Substitutions in a minibinder against ribosomal RNA large subunit methyltransferase H

The target was ribosomal RNA large subunit methyltransferase H from Oligoflexales, possibly a single domain of it.

Target sequence: MKIQIVKVGKPADKTYLQLAKKYETRLKSFCKLDSRILKAQDGVEKSTRDLLAKLDIDPTTLRPDPGHVIYTLDERGRNFSSPDLAKTLRTSIDDGRVKTVSFVIGGPYGVPEELKKASQHVWSLSNAVFPSDMAWVMVWEQVYRASTIIRGTSYHHA

Starting binder sequence: SSNRIFTAKEIYEIVEKLMDKAADKLSPETKKFLKLFANVLAYQYKNKGPESIKLPAEELIRFMRVFLVDEAEKLIEILKELIQ

Here is the predicted structure of the unmutated complex.
Amino acid sequence: MKIQIVKVGKPADKTYLQLAKKYETRLKSFCKLDSRILKAQDGVEKSTRDLLAKLDIDPTTLRPDPGHVIYTLDERGRNFSSPDLAKTLRTSIDDGRVKTVSFVIGGPYGVPEELKKASQHVWSLSNAVFPSDMAWVMVWEQVYRASTIIRGTSYHHA
Amino acid sequence: SSNRIFTAKEIYEIVEKLMDKAADKLSPETKKFLKLFANVLAYQYKNKGPESIKLPAEELIRFMRVFLVDEAEKLIEILKELIQ
């Protein structure tokens, strides 16, 4: 199983890349990783089509490939505790049919409704609304933290 | 006492105080990460208002750990003192 972290738009500051890299390096000890930074598109419709295409989602059915579990980040989503995220991620690990788990952080237009409908999980990091670059870094850390809980390593303190 | 909600401005001030109080303990890399967070908080409260970010103490500590990375265990007790 591969974990994929997808960000729409380049980070505004190189320091975001350096910080995300710290957690990417740690996370590589747990799983295969794919980090994708997609070019931001002009306009909501073009951004939606590009994102669905990049995730191999048929825009008419809104169904991803059968082995693809998608977490979409949105402020109106569910607040997962770190143990809750670990539990849902462990379910995908144990399924054996799941090939890819993707976490999608939207750009200036947010995540489109079409992608949320196609996603098994719509995730809110907190009641606070952070810039997308910061949310992206926080997703890296949270996925790493969930992985440490799954393996029973001592990083997470509940 | 841990039920307090922190605004973007208050969190900015806490981050600045942490960097000052822990100056001898921070690596240059961790200081850069904390400055990144401080810059975002300053932008948010100056342009979108001091309440554009609102975090309970527990959430603030969790997000601070993101920027402390390798130095989190060393500095988290200083942070907890600052948010009392």
């Amino acid at each position: 199983m591969k974990i994929q972290i997808v960000k729409v738009g380049k980070p505004a500051d190189k320091t975001y890349l350096q910080l995300a890299k710290k957690y990417e390096t740690r996370l590589k000890s747990f799983c295969k990783l794919d980090s994708r930074i997609l070019k931001a598109q002009d306009g909501v419709e073009k951004s939606t089509r590009d994102l669905l295409a990049k995730l191999d989602i048929d825009p008419t059915t809104l169904r991803p490939d059968p082995g693809h579990v998608i977490y979409t980040l949105d402020e109106r989503g569910r607040n997962f505790s770190s143990p809750d995220l670990a539990k849902t991620l462990r379910t995908s690990i144990d399924d054996g049919r799941v090939k890819t788990v993707s976490f999608v952080i939207g750009g200036p237009y947010g995540v489109p409704e079409e992608l949320k409908k196609a996603s098994q999980h719509v995730w809110s990091l907190s009641n606070a609304v952070f810039p997308s670059d910061m949310a992206w870094v926080m997703v890296w850390e949270q996925v790493y933290r969930a992985s440490t809980i799954i393996r029973g390593t001592s990083y997470h303190h509940a | 006492s841990s039920n307090r909600i922190f605004t973007a401005k208050e969190i900015y001030e806490i981050v600045e105080k942490l960097m000052d109080k822990a100056a001898d303990k921070l690596s240059p890399e961790t200081k850069k990460f904390l400055k990144l967070f401080a810059n975002v908080l300053a932008y948010q409260y100056k342009n979108k208002g001091p309440e554009s970010i609102k975090l309970p103490a527990e959430e603030l500590i969790r997000f601070m750990r993101v920027f402390l990375v390798d130095e989190a265990e060393k500095l988290i007790e200083i942070l907890k003192e600052l948010i009392q």

All structures and binding effects described here were computed, and none was measured.

1. The R65W variant was a keeper, predicted to bind the target better. In the binder's third helix, R65 had made a backbone hydrogen bond to target Y23. W65 instead lay against target Y155 and hydrogen-bonded to it. Tryptophan offers both a broad ring and a hydrogen-bond donor, which probably suited this loop tyrosine. The candidate became the running best.

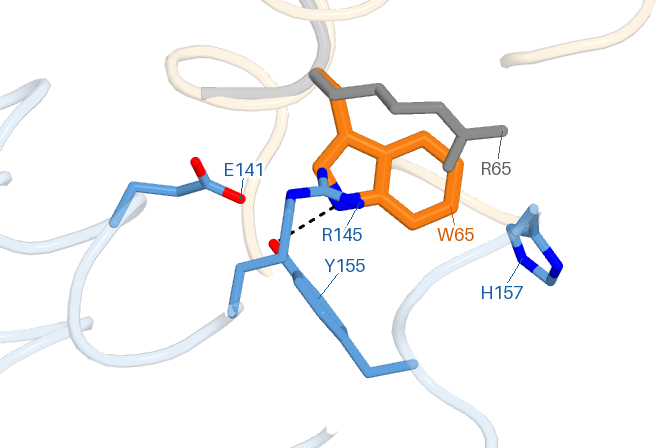
R65W beside target E141, R145, Y155 and H157, with the old side chain gray, the new one orange and the target's residues blue. Here and below, any dashes link polar atoms that lie close in one sampled model; the text counts only contacts that most of the models share.

2. F33Q and R62I left the design a far weaker binder in the prediction. F33, in the second helix, had covered target T15, Q18, L19 and K22, whereas glutamine reached only T15 and L19. Position 62, in the third helix, went from grazing target S82 to grazing Q142 and R145. Binder L55 gained contact with target A128, but binder K32 left target T15. Losing the aromatic ring was a plausible cause, though this candidate could not separate the two substitutions.

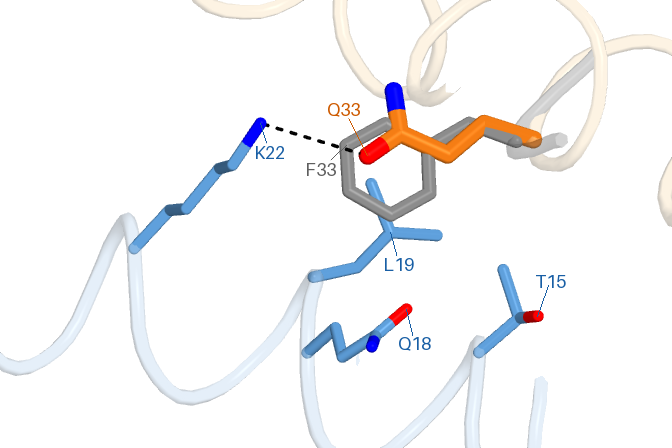
F33Q with target T15, Q18, L19 and K22.

3. The predicted effect of V69I on binding, judged against the running best, was a reduction. V69, in the loop after the third helix, had rested on target K22 and Y23. Isoleucine kept those partners and added L19, so the contacts did not explain the decline. Extra bulk may have fitted poorly here.

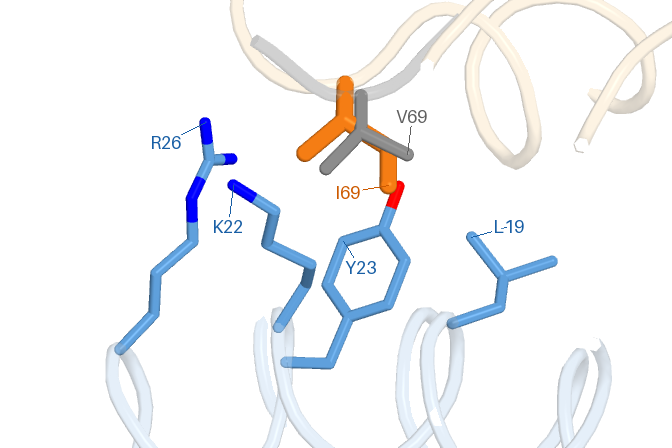
V69I with target L19, K22, Y23 and R26.

4. With L36T, the binder was predicted to underperform the running best by a wide margin. From the second helix, L36 had spanned target D13, T15 and Y16. The shorter threonine no longer reached D13, and binder K32 lost its contact with target T15. The patch seemed to favor leucine's reach and nonpolar surface over a small hydroxyl-bearing side chain.

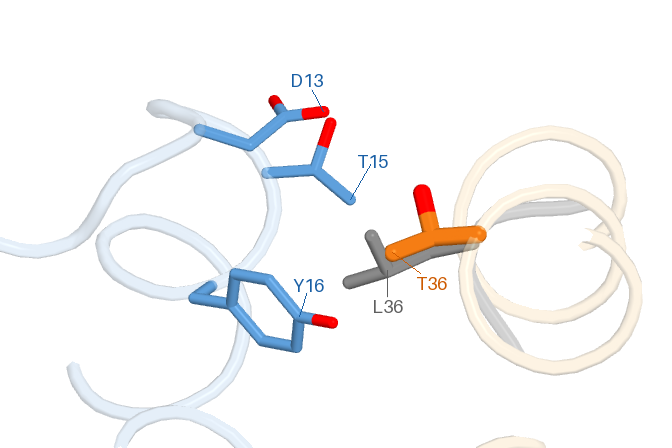
L36T with target D13, T15 and Y16.

5. Carrying L55F and F63L, the binder was expected to bind much worse than the running best. Loop residue L55 had only brushed target S126 and A128, while F55 settled against F130. In the third helix, F63 had touched target S126, F130 and M138, and leucine exchanged S126 for M134. Binder K32 again left target T15. Both new side chains found hydrophobic partners, so the contacts offered no clear reason for so large a loss.

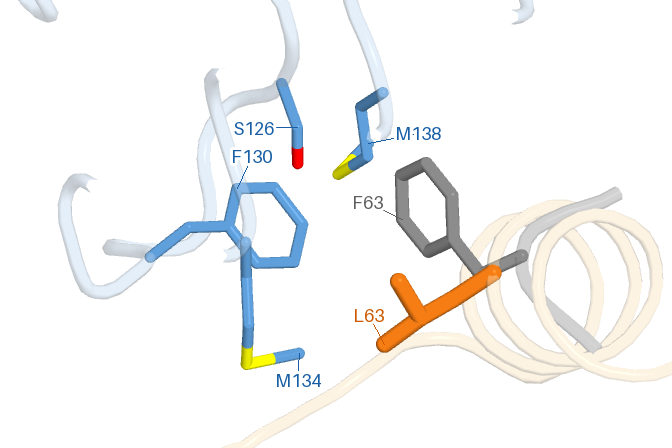
F63L with target S126, F130, M134 and M138.

6. The binder was altered by F37M, and its predicted grip on the target stayed about as it was. Methionine lay against target M134 from the second helix, just as phenylalanine had, while binder F63 traded target S126 for M134. A long, flexible hydrophobic side chain could apparently stand in for the ring. With no gain, the substitution was not carried forward.

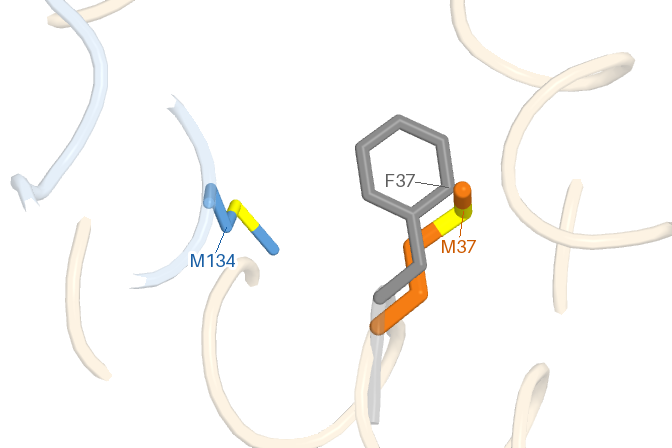
F37M with target M134.

7. The variant with E29R and L36Y was one to drop, predicted to bind far worse. In the second helix, E29 had formed a salt bridge with target K22. Arginine reversed the charge and lay against T15 instead. Y36 left target D13, T15 and Y16 for M134, and the binder shifted on the target. Binder K32 gained a salt bridge with target D13, and binder F37 and F63 reached target F130 and M134, respectively. However, K32 lost target T15, and binder F33 lost T15 and Q18. The reversed charge, the bulky tyrosine or both may have displaced the helix.

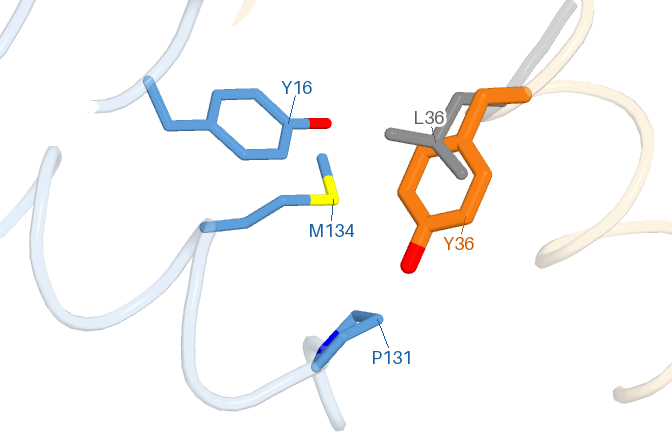
L36Y with target Y16, P131 and M134, with the old binder laid onto the new pose.

8. L36V and V69S made for a weaker binder in the model. Like threonine before it, valine at 36 kept target T15 and Y16 but fell short of D13, and binder K32 lost T15. Serine at 69 only skimmed target L19, K22, Y23 and R26, where valine had sat firmly against K22 and Y23. Binder V66 gained contact with Y23. Both substitutions removed nonpolar surface, and either could have contributed.

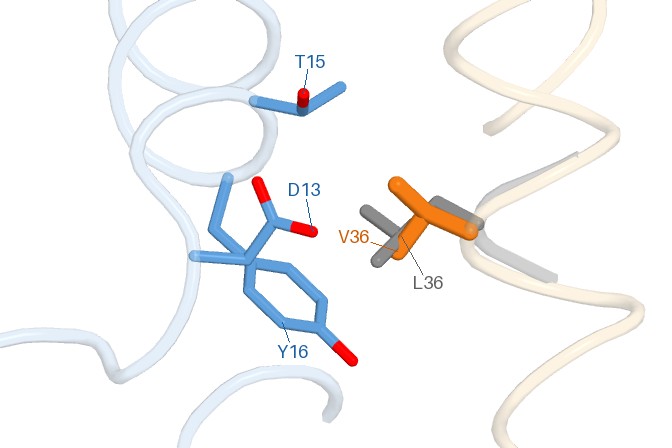
L36V with target D13, T15 and Y16.

9. The computed effect of L36M and F37D, relative to the running best, was a large reduction in binding. L36 had lain across target D13, T15 and Y16, and F37 against M134. The candidate could not be placed reliably on the target, so its new contacts were unknown. A charge beside the hydrophobic M134 would probably be costly, but the methionine at 36 could not be ruled out.

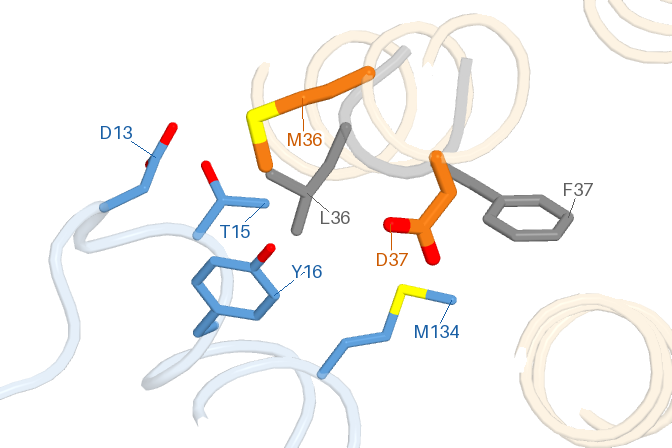
L36M and F37D with target D13, T15, Y16 and M134, with the variant laid onto the earlier design's pose.

10. Assessed with Q44E and F63M, the binder was predicted to perform like the running best. Q44, in the second helix, had lightly touched target V129 and P131, and glutamate made no lasting contact. M63 gave up target S126 but kept F130 and M138, which suggested that this hydrophobic patch did not require an aromatic partner. Neither substitution was retained.

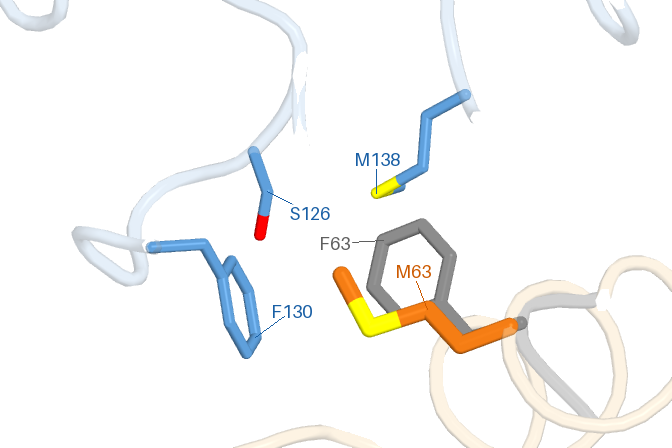
F63M with target S126, F130 and M138.

11. Carrying I53Y, the binder was modelled as binding about as well as the running best. In that design, loop residue I53 had only grazed target A128. Tyrosine lay against both A128 and F130, yet the added contact brought no evident benefit, and isoleucine stayed.

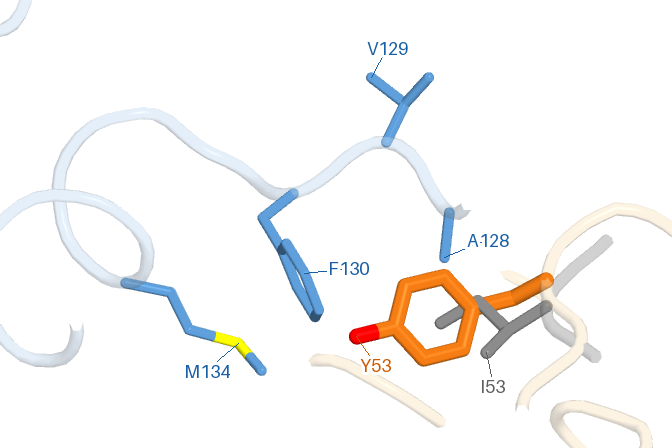
I53Y with target A128, V129, F130 and M134.

12. The binder received K54L, which left its expected hold on the target essentially unchanged. Lysine and leucine alike made only glancing contact with target A128. This loop position probably lay too far out for charge or hydrophobicity to matter much, and lysine was kept.

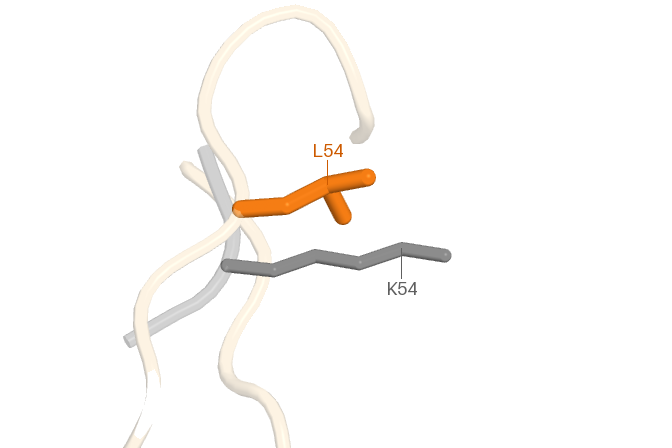
K54L, with no target residue close enough to be drawn.

13. The F67V variant brought no real gain or loss in predicted binding. F67, in the third helix, had pressed against target L19 and M134, while valine hardly reached L19. Binder E59 also lost its hydrogen bond to target S126. Meanwhile, binder F37, L55 and V66 gained contacts with target F130, A128 and Y23, respectively, which may have compensated for the missing ring. The running best kept F67.

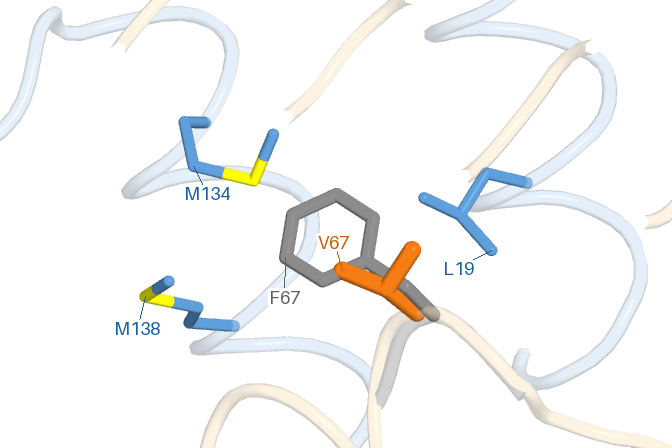
F67V with target L19, M134 and M138.

14. F33T and V66P left the design a much weaker binder, as predicted for the complex. Threonine at 33 kept target T15 and L19 but lost Q18 and K22. V66, in the third helix, had touched target E141 and made a backbone hydrogen bond to Y23. Proline touched both residues but lacked that bond. Binder F63 moved from target F130 to L125, binder F67 gained target V137, and binder E59 lost its bond to target S126. The lost ring at 33 and proline's tendency to distort helices were both possible causes.

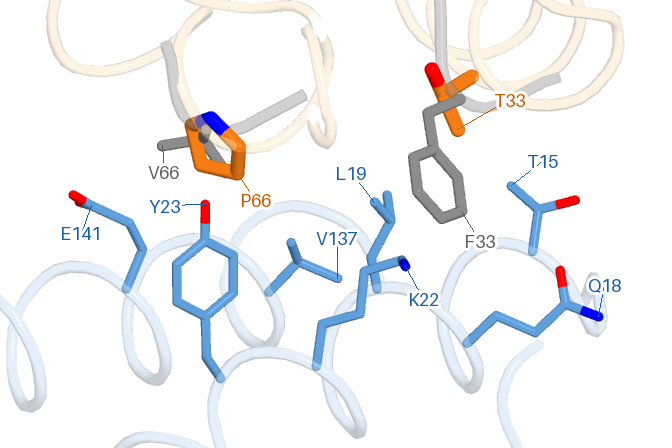
V66P and F33T with target T15, Q18, L19, K22, Y23, V137 and E141.

15. Judged against the running best, the predicted effect of D70W was a steep reduction in binding. D70, in the loop after the third helix, had formed salt bridges with target K22 and R26. Tryptophan spread across K22, Y23, R26, Y144 and Y155, and binder W65 gained contact with target H157. The broader contact apparently could not replace a negative charge facing these positive side chains.

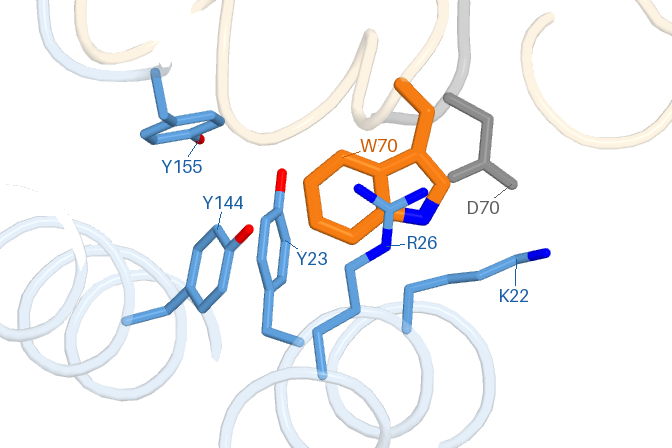
D70W with target K22, Y23, R26, Y144 and Y155.

16. Assessed with F33Q alone, the binder was predicted to fall far short of the running best. Of phenylalanine's partners, target T15, Q18, L19 and K22, glutamine kept only L19, and binder K32 lost T15. This substitution was therefore enough to cause a large loss without R62I. A polar, flexible side chain seemed unable to cover the target helix as the ring had.

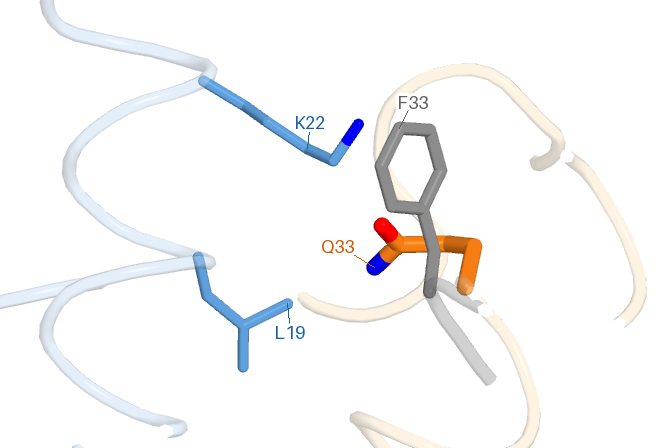
F33Q with target L19 and K22, with the old binder laid onto the new pose.

17. Carrying V40T and F63V, the binder was predicted to bind better than the running best. V40, in the second helix, had touched target P131 and M134. Threonine, similar in shape but bearing a hydroxyl, kept both and also touched and hydrogen-bonded to Y16. V63 lost target S126 but held F130 and M138. Binder L41 gained target M134, and binder V66 gained target Y23 and V137. The new hydrogen bond may have helped, as may a closer fit around the smaller valine, but neither substitution was tested alone. Both joined W65 in the new running best.

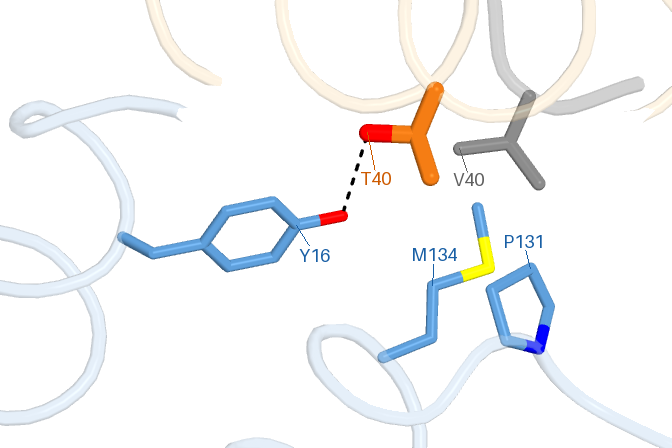
V40T with target Y16, P131 and M134.

18. The binder was altered by F37V and S52M, and its predicted grip was thereby loosened. Valine at 37 no longer held target M134. Loop position 52 went from no stable contact to brushing target V129. Binder I53 and L55 gained target P131 and A128, respectively, but binder L41 lost target M134 and binder F67 lost target Y16. Since methionine had been tolerated at 37, valine may simply have been too short, although S52M could have contributed.

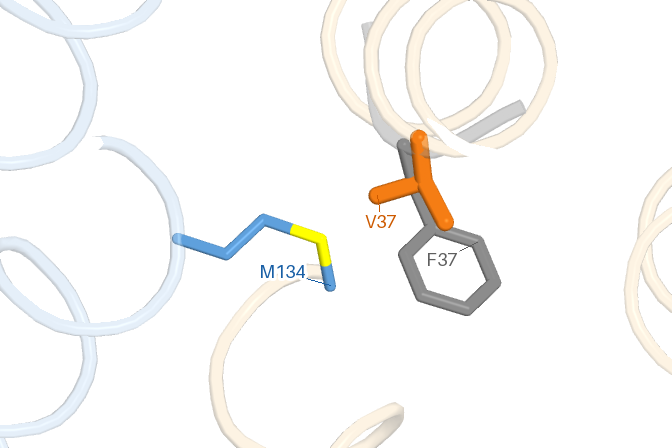
F37V with target M134.

The best design overall was candidate 17, which carried R65W, V40T and F63V. It was predicted to bind better than the starting design, with a confidently modelled interface.

Final binder sequence: SSNRIFTAKEIYEIVEKLMDKAADKLSPETKKFLKLFANTLAYQYKNKGPESIKLPAEELIRVMWVFLVDEAEKLIEILKELIQ

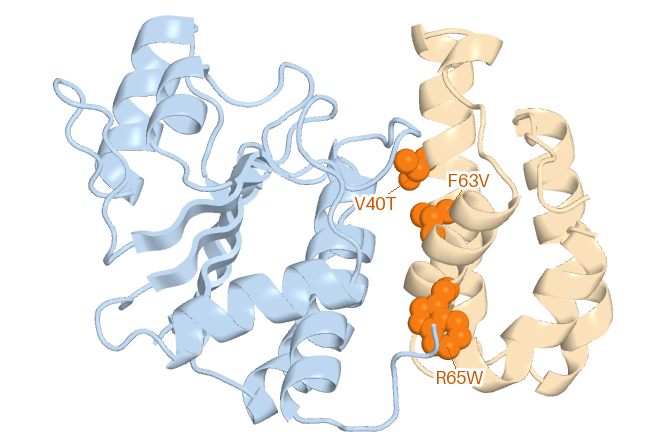
The final complex, with the target pale blue, the binder pale orange and the side chains that differ from the start shown as orange spheres.

Along the target stretch from D13 to R26, the predictions favored hydrophobic cover with acidic partners alongside. Binder F33 and L36 supplied that cover, and replacing either one alone with a polar residue was very costly. Valine at binder position 69 did better than the larger isoleucine. Binder D70 paired with target K22 and R26, and binder E29 also paired with K22, though its role was never isolated.

Around target F130, M134 and M138, the predictions favored nonpolar side chains but allowed more variety. Phenylalanine or methionine served at binder position 37, and phenylalanine or valine at 67. Position 63 accepted methionine or valine, each alongside another substitution. The best design also engaged target tyrosines through side chains that both packed and hydrogen-bonded, with binder W65 at Y155 and binder T40 at Y16.

The predictions argued against shrinking binder positions 33 and 36 or giving up the charge at 70. Less certainly, because these came in pairs, they argued against arginine at 29, tyrosine at 36, a short or charged residue at 37 and proline at 66. More contact alone was no guide to better predicted binding, as the larger side chains at binder positions 53, 69 and 70 showed.